# Substitutions in a minibinder against an AbiEi family antitoxin domain

The target is the type IV toxin-antitoxin system AbiEi family antitoxin domain-containing protein from Desulfobacula sp.

Target sequence: MLGNEYNKPYNKFVLANLIYGPSYITAQTAMAFWNMIPERVELTISMTMKRKKQFETPVGEFSYLYCPKKAFNIGVQLEDTGGQKSFLIASPEKALCDMTAMQTHISTKREMKEFLELMRLDDSVSKNFDLSLLEEIKTGYRRQRIKLLLNCLKEDYV

Starting binder sequence: MDEDKSFSDVAIDFLEAAAAGDREEARRLARILERQNESSGEFFEMLIETVQELLREEGLEPAEI

Folding the sequences together gives this model.
Amino acid sequence: MLGNEYNKPYNKFVLANLIYGPSYITAQTAMAFWNMIPERVELTISMTMKRKKQFETPVGEFSYLYCPKKAFNIGVQLEDTGGQKSFLIASPEKALCDMTAMQTHISTKREMKEFLELMRLDDSVSKNFDLSLLEEIKTGYRRQRIKLLLNCLKEDYV
Amino acid sequence: MDEDKSFSDVAIDFLEAAAAGDREEARRLARILERQNESSGEFFEMLIETVQELLREEGLEPAEI
């Protein structure tokens, strides 16, 4: 009963996992789910190790973006819908990393800081990030932009 | 032919047929999905049930399978 009080889109996320799998909910979609950002996100964004895809459907738009194999399983968790169904979703740390990986225009520390400020991350969530998990994600992604993200996040912890 | 389409493309066609209340087309596409599914029959049943539940949540009357 109490698990449904915020009208979460559980069936839509289950469907996203089923249409084009293996995949997990991530980026702005997961960040909104975790209350990390103030915006409501209507697009259902997932990561896949397969070719990126986008589907328009009567129940919404589903977008699938590429995640490197070595990063794919890191920071992904199973959420129970309460109706005997579950869906895979990025943890808060992984959702931010995945979203940041999509920002191909960010290459400097200044640009990263501007990006993080514009996102308006909830401080209570970002201050509680698991740094060990973030390091694991960085290693799996092997992308300079993720290393830059972590450096910026670590400064805010201090 | 629908059998030449990917699982995902057939799943979207199924969702559209179910949303339109087209029982015959939805059932036809569901059988194609069942054949294309490399997972257990539980995966197939979960897909069908989830589509129907989601459509009802959106205020639509899905085709019965």
């Amino acid at each position: 009963m109490l698990g449904n009080e915020y009208n979460k889109p559980y069936n839509k996320f289950v469907l996203a996992n089923l249409i084009y799998g293996p995949s997990y909910i991530t980026a702005q979609t997961a960040m909104a789910f975790w209350n990390m950002i103030p915006e409501r996100v209507e697009l259902t964004i997932s990561m896949t190790m397969k070719r990126k895809k986008q589907f328009e459907t009567p129940v919404g738009e589903f977008s699938y973006l590429y995640c490197p194999k070595k990063a794919f399983n890191i920071g992904v968790q199973l959420e129970d819908t309460g109706g005997q169904k579950s869906f895979l979703i990025a943890s808060p740390e992984k959702a931010l990393c995945d979203m940041t990986a999509m920002q191909t225009h960010i290459s400097t520390k200044r640009e990263m800081k501007e990006f993080l400020e514009l996102m308006r991350l909830d401080d209570s969530v970002s201050k509680n990030f698991d740094l060990s998990l973030l390091e694991e994600i960085k290693t799996g992604y092997r992308r300079q932009r993720i290393k830059l993200l972590l450096n910026c996040l670590k400064e805010d912890y201090v | 032919m629908d059998e030449d389409k990917s699982f995902s493309d057939v799943a979207i066609d199924f969702l559209e047929a179910a949303a339109a209340g087209d029982r015959e087309e939805a059932r036809r596409l569901a059988r194609i999905l069942e054949r294309q599914n490399e997972s257990s029959g539980e995966f197939f049943e979960m897909l069908i049930e989830t589509v129907q539940e989601l459509l009802r949540e959106e205020g639509l009357e899905p085709a019965e399978i």

Every structure and outcome here is a computed prediction, not an experimental measurement.

## E16L

E16L is predicted to make the binder less sticky toward the target, so the starting design remains the incumbent. Glutamate and leucine both rest against target P58 from this spot in binder helix 1. Elsewhere, binder D9 gains a salt bridge to target K53, while binder E57 stops packing against target N11. Extra hydrophobicity seems to buy nothing beside the proline, though the contacts don't clearly explain the decline.

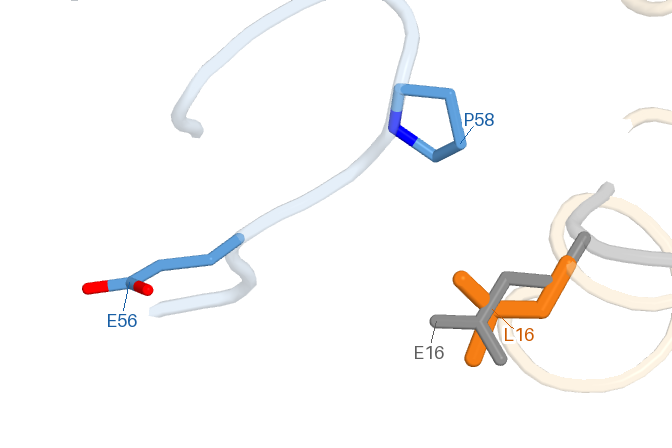
E16L beside target E56 and P58, with the old side chain gray, the new one orange and the target residues blue. Each close-up shows one of several predicted models, with close polar atoms joined by dashes; the discussion ignores those that don't recur across predictions.

## A11L

After A11L, the predicted affinity is higher, and this variant becomes the incumbent. The alanine in helix 1 has no consistent target contact, whereas leucine reaches target I19, plausibly covering hydrophobic surface that a methyl group leaves open. Binder L15 also trades target P58 for target L15, and binder T50 leaves target L15 and gains a hydrogen bond to target K85.

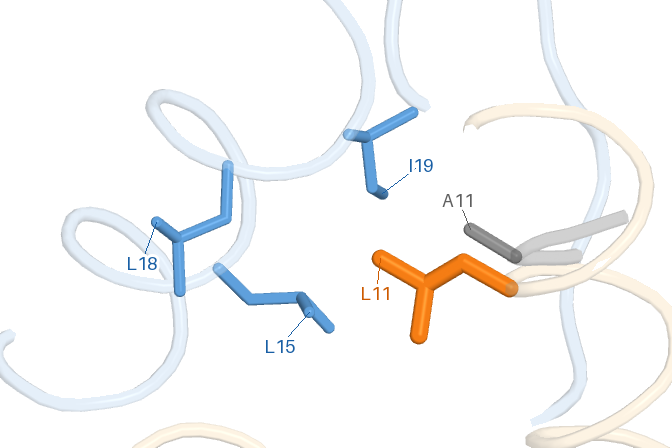
A11L with target L15, L18 and I19.

## L55A

As far as predicted binding goes, L55A is strongly detrimental, and the incumbent stays. In helix 3, leucine sits against target V59, which alanine hardly reaches. New packing of binder L11 on target L18 and binder E53 on target N11 apparently cannot make up for that lost hydrophobic contact.

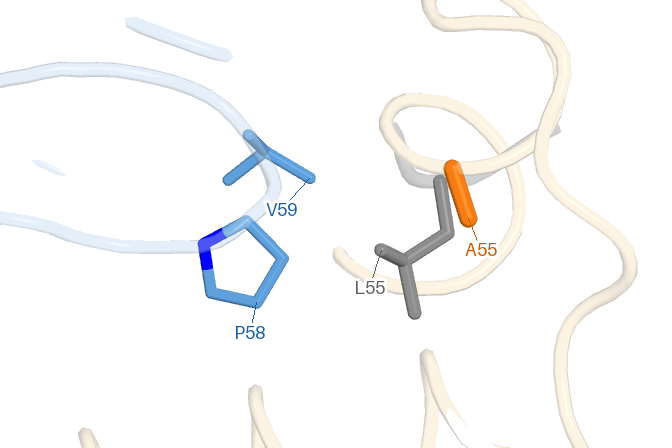
L55A with target P58 and V59.

## L11T/E53P

Together, L11T/E53P leave the modelled binder less sticky, and neither is kept. Threonine only grazes target I19, where leucine packs. Proline gives up the glutamate's hydrogen bond to target N11 and salt bridge to target K85, and it may distort helix 3 because it lacks a backbone NH.

Binder T50 regains target L15 but loses its hydrogen bond to target K85. Binder E57 loses its own to target N11, and binder L47 comes off target L18. Either substitution could account for the decline.

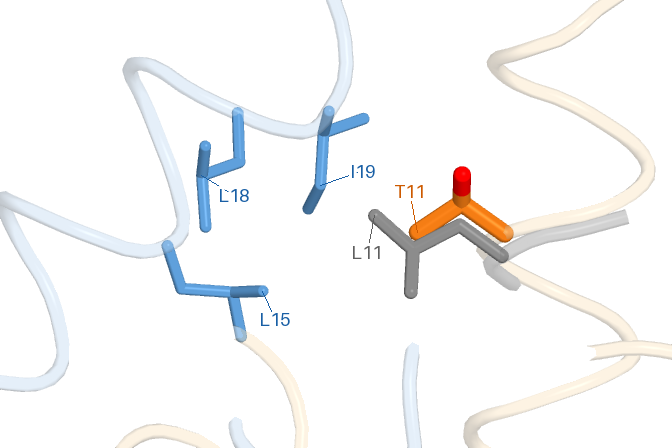
L11T with target L15, L18 and I19.

## E57I

After E57I, the computed affinity is much lower, so the glutamate stays. From helix 3, it both packs against and hydrogen-bonds to target N11, while isoleucine merely brushes target K8 and N11. A hydrocarbon side chain is probably a poor partner for this polar patch, even though binder T50 picks up contact with target L15.

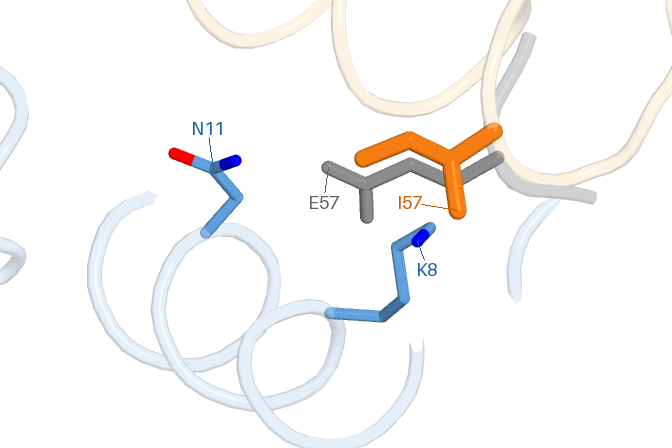
E57I with target K8 and N11.

## S8W

For binding the target, S8W is predicted to be very harmful, and it is dropped. The serine in helix 1 hydrogen-bonds to the backbone of target I19 and nestles against target I19 and F55. The tryptophan variant cannot be placed reliably on the target, so there are no new contacts to interpret. A likely cause is that an indole ring won't fit so close to the target's backbone.

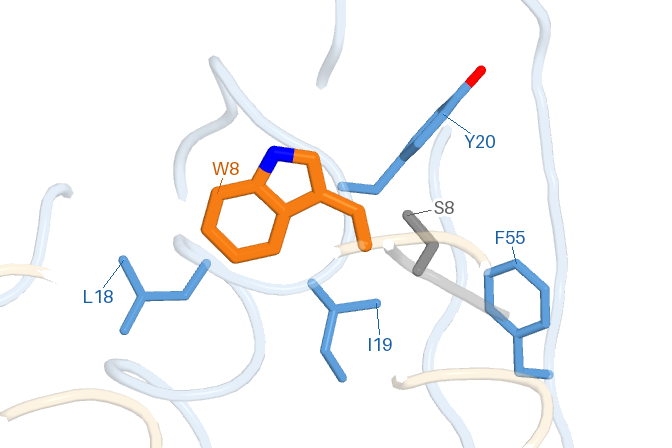
S8W with target L18, I19, Y20 and F55.

## E16K/N37K

E16K/N37K renders the binder stickier in the prediction, and both substitutions join A11L in the incumbent. Binder K16 lies against target P58 just as the glutamate does. Position 37, in helix 2, has no stable target contact before or after.

The contacts therefore don't explain the gain. A lysine may suit the neighborhood of target E56 better than a glutamate, and lysine generally favors helices more than asparagine does, but neither substitution can be credited alone.

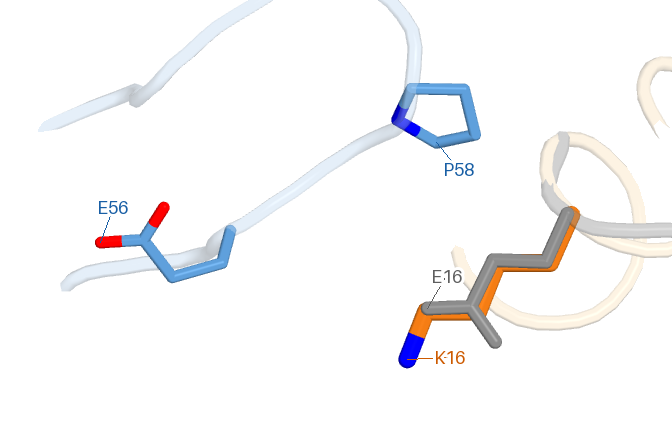
E16K with target E56 and P58.

## T50I

With T50I, the expected affinity rises, and the substitution is carried forward. Threonine in helix 3 contacts target N11 and V14 and hydrogen-bonds to target K85. Isoleucine keeps those neighbors but replaces the hydrogen bond with packing.

Both residues are beta-branched, so the gain may come from placing more hydrocarbon against the valine and the lysine's aliphatic stem. It comes despite binder S8 losing its packing on target I19, and binder M46 and L47 easing away from target L18.

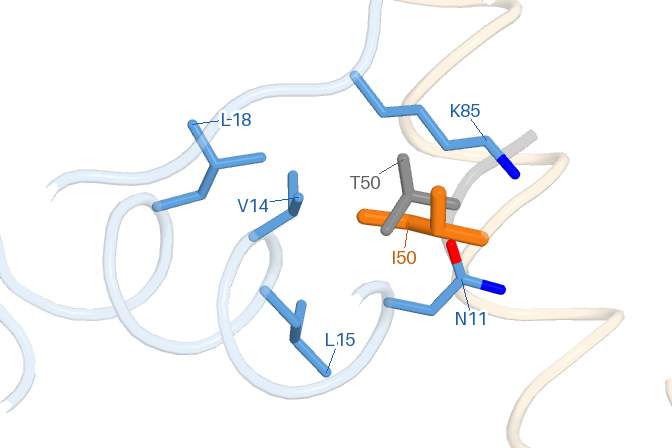
T50I with target N11, V14, L15, L18 and K85.

## I50Q

In terms of modelled binding, I50Q is highly detrimental, and the incumbent keeps isoleucine. Glutamine holds on to target V14 but loses the packing against target N11 and K85. Taken with the threonine result, this suggests that the site prefers a compact, nonpolar side chain to a flexible, polar one.

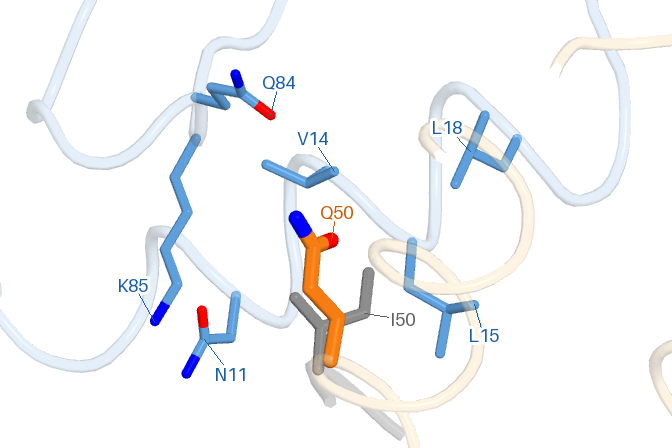
I50Q with target N11, V14, L15, L18, Q84 and K85.

## L54D

L54D is expected to make the binder far less sticky, and it is not kept. This helix 3 leucine sits among target N11, K12, L15 and V59. Aspartate loses target L15 while retaining the others, and binder E58 gains a salt bridge to target K12. The cost of putting a carboxylate in a partly hydrophobic site probably outweighs that new ion pair.

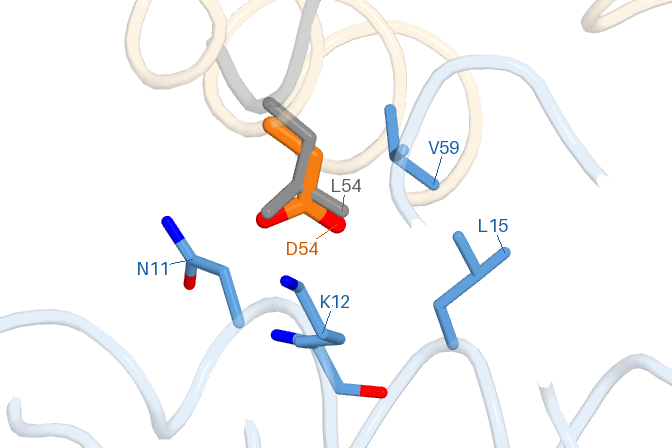
L54D with target N11, K12, L15 and V59.

## L55F

After L55F, the predicted affinity falls sharply, so leucine stays. Phenylalanine keeps the contact with target V59 and adds target P58. However, binder E53 loses its salt bridge to target K85, and binder E58 comes away from target V59. The ring may be nudging helix 3 out of position. Since alanine also fares badly, this site seems to need a side chain of about leucine's size.

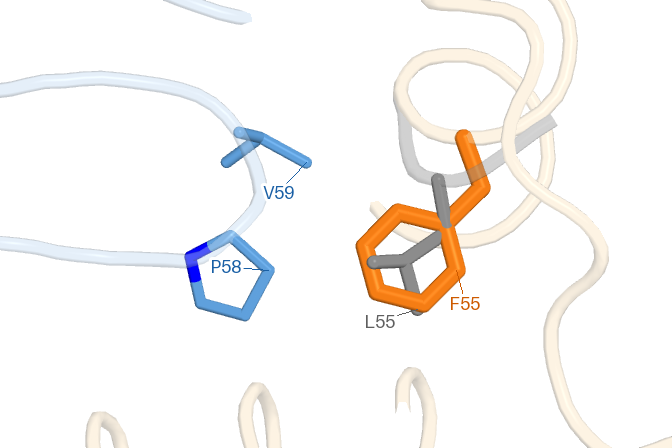
L55F with target P58 and V59.

## E42Q

As far as computed binding goes, E42Q is roughly neutral, and the incumbent is unchanged. The glutamate in helix 3 hydrogen-bonds to target Q84, while glutamine makes only glancing contact there. That bond appears to contribute little, as is common where water can compete for the same groups.

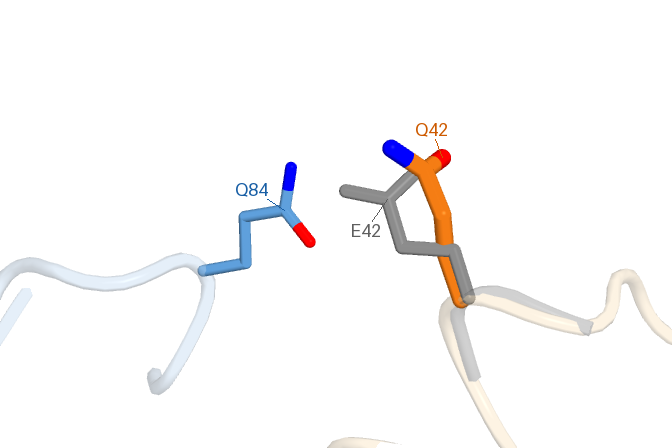
E42Q with target Q84.

## M46N

M46N leaves the binder less sticky in the prediction, and methionine is retained. From helix 3, it lightly touches target V14, L18, Q84 and K85, whereas asparagine packs against and hydrogen-bonds to target Q84. Loose coverage of a partly nonpolar patch may be worth more than a polar bond to this glutamine.

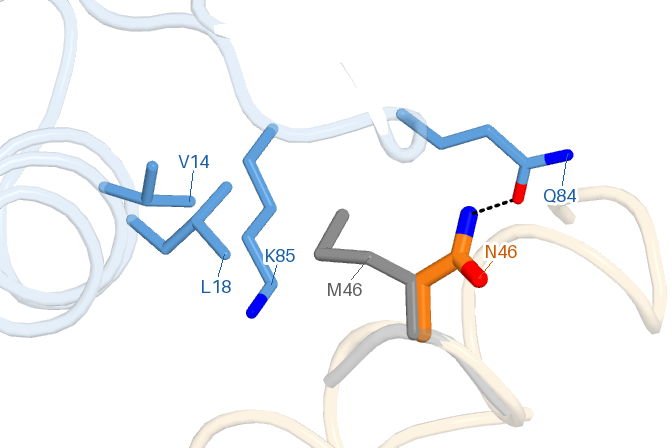
M46N with target V14, L18, Q84 and K85.

## L47D

After L47D, the modelled affinity is far lower, and the variant is set aside. In the incumbent, this helix 3 leucine only skims target L15 and L18. Aspartate actually packs against target L18, and binder S8 regains its packing on target I19, although binder E53 loses its hydrogen bond to target N11. Closer contact probably doesn't help when it means stripping water from a charge next to a leucine.

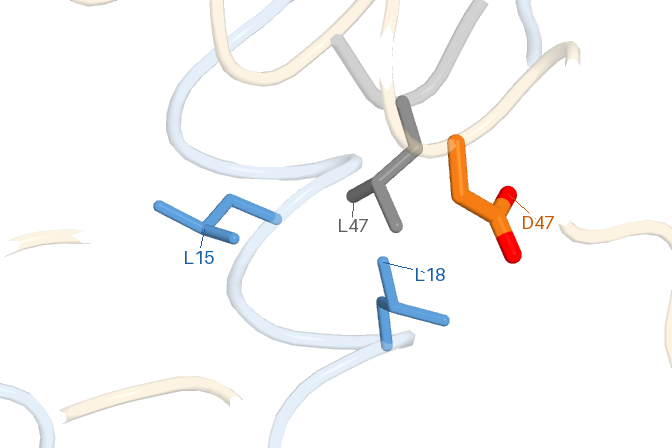
L47D with target L15 and L18.

## L11A

For predicted binding, the reversion L11A is severely detrimental, so L11 stays in the binder. Leucine rests against target I19, and with alanine no dependable binding arrangement emerges. This supports the earlier gain from A11L. The starting design does dock with alanine here, so the size of the penalty seems to depend on the other substitutions now present.

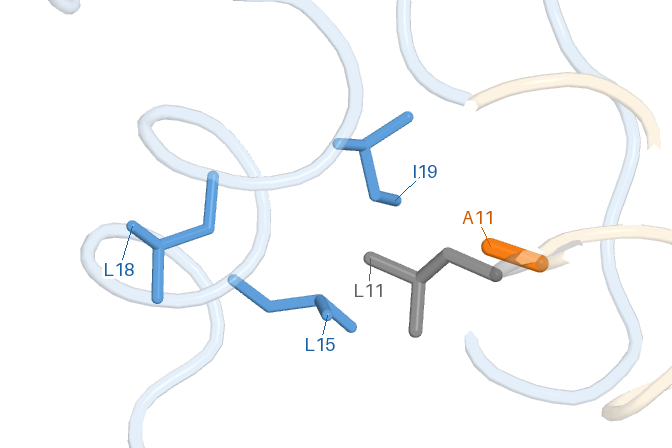
L11A with target L15, L18 and I19.

## V51F

V51F is computed to make the binder much less sticky, and valine is kept. The valine in helix 3 has no persistent target contact, and the phenylalanine variant has no trustworthy placement, so contacts offer no explanation. The larger ring might crowd the binder's own core or nearby target L15.

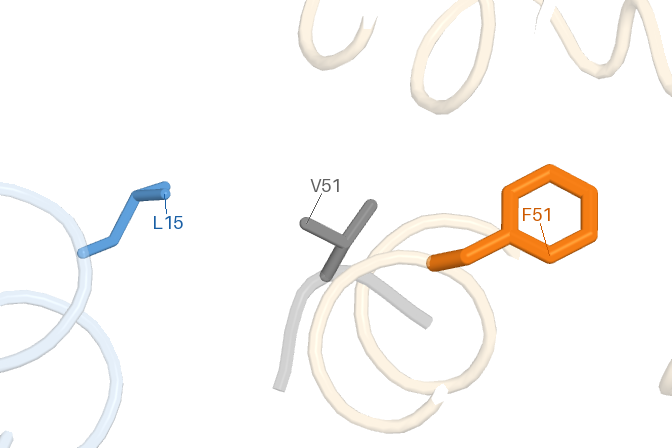
V51F laid onto the incumbent's pose, with target L15.

## S8L

After S8L, the expected affinity drops steeply, and the incumbent stands. Serine hydrogen-bonds to the backbone of target I19 and touches target F55, while the leucine variant's position on the target is uncertain. Leucine might look suited to those hydrophobic neighbors, but it adds bulk and removes the hydroxyl, and either could be responsible.

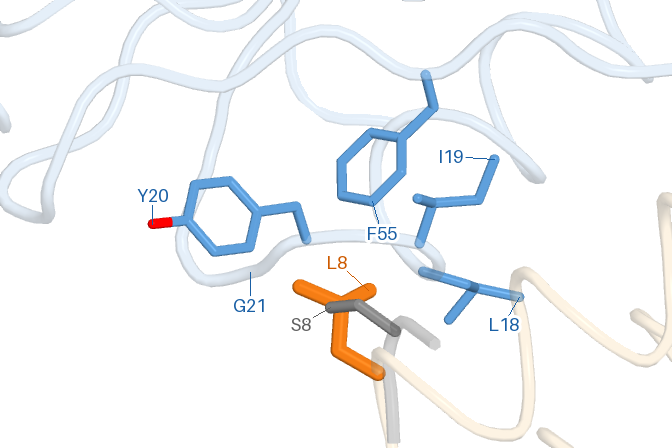
S8L laid onto the incumbent's pose, with target L18, I19, Y20, G21 and F55.

## K16L

As far as predicted binding goes, K16L is very damaging, and lysine stays. It lies against target P58, whereas the leucine variant yields no convincing docked structure. Leucine now loses to both glutamate and lysine here, which suggests that this position favors a long side chain with a water-friendly tip.

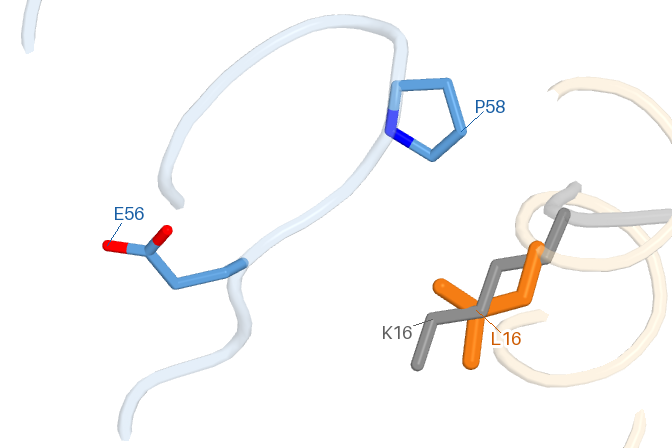
K16L laid onto the incumbent's pose, with target E56 and P58.

## S8I

S8I renders the modelled binder far less sticky, and it is not adopted. Serine has its hydrogen bond to the backbone of target I19 and its contact with target F55, but the isoleucine variant cannot be positioned with confidence. As with tryptophan and leucine, the likely problem is a larger side chain that cannot reproduce serine's close hydrogen bond.

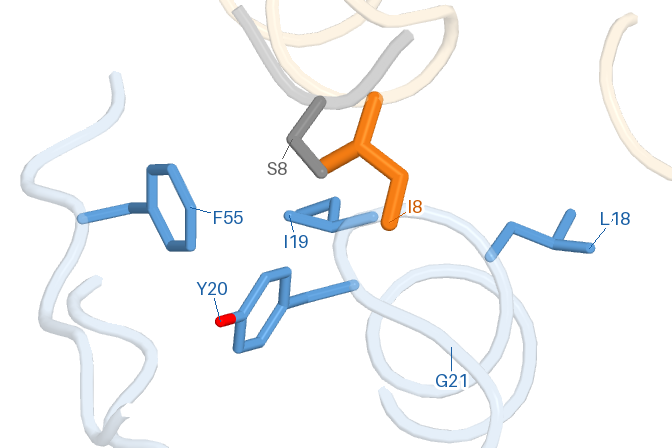
S8I laid onto the incumbent's pose, with target L18, I19, Y20, G21 and F55.

## What the predictions favor for this target

The best design overall carries A11L/E16K/N37K/T50I. It is predicted to bind far better than the starting design, and its interface is modelled with confidence.

Final binder sequence: MDEDKSFSDVLIDFLKAAAAGDREEARRLARILERQKESSGEFFEMLIEIVQELLREEGLEPAEI

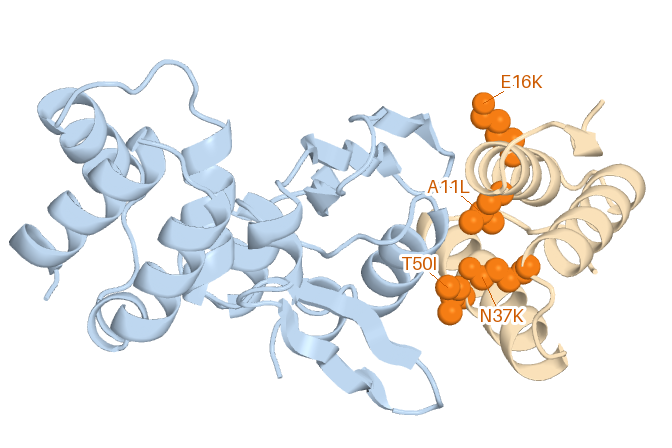
The whole final complex, with the target pale blue, the binder pale orange and the side chains that differ from the start shown as orange spheres.

On binder helix 1, the predictions favor a small serine at position 8, hydrogen-bonded to the backbone of target I19, and a leucine at position 11 packed against that same residue. Position 16, beside target P58, does better with a charged side chain than with leucine, and the best design has lysine there together with binder K37. Binder I12, L15 and A19 add nonpolar contacts, as does F43 on helix 3, but their preferences are untested.

On helix 3, the favored side chains are aliphatic and well matched in size: I50 against target N11, V14 and K85, L54 among target N11, K12, L15 and V59, and L55 against target V59. Binder M46, L47 and V51 are worth keeping despite having little direct contact.

Among the polar residues, binder E53 links target N11 and K85, though its contribution is never isolated. Binder E57 is strongly preferred to isoleucine where tested, even though it is not a steady contact in the final complex. Binder position 42 accepts either glutamate or glutamine.

The predictions argue against bulk at binder positions 8 and 51, alanine at 11, and leucine at 16. They also disfavor the polar amides tried at 46 and 50, aspartate at 47 or 54, and either alanine or phenylalanine at 55. A new hydrogen bond or salt bridge does not rescue the variants that give up a well-fitted hydrophobic side chain.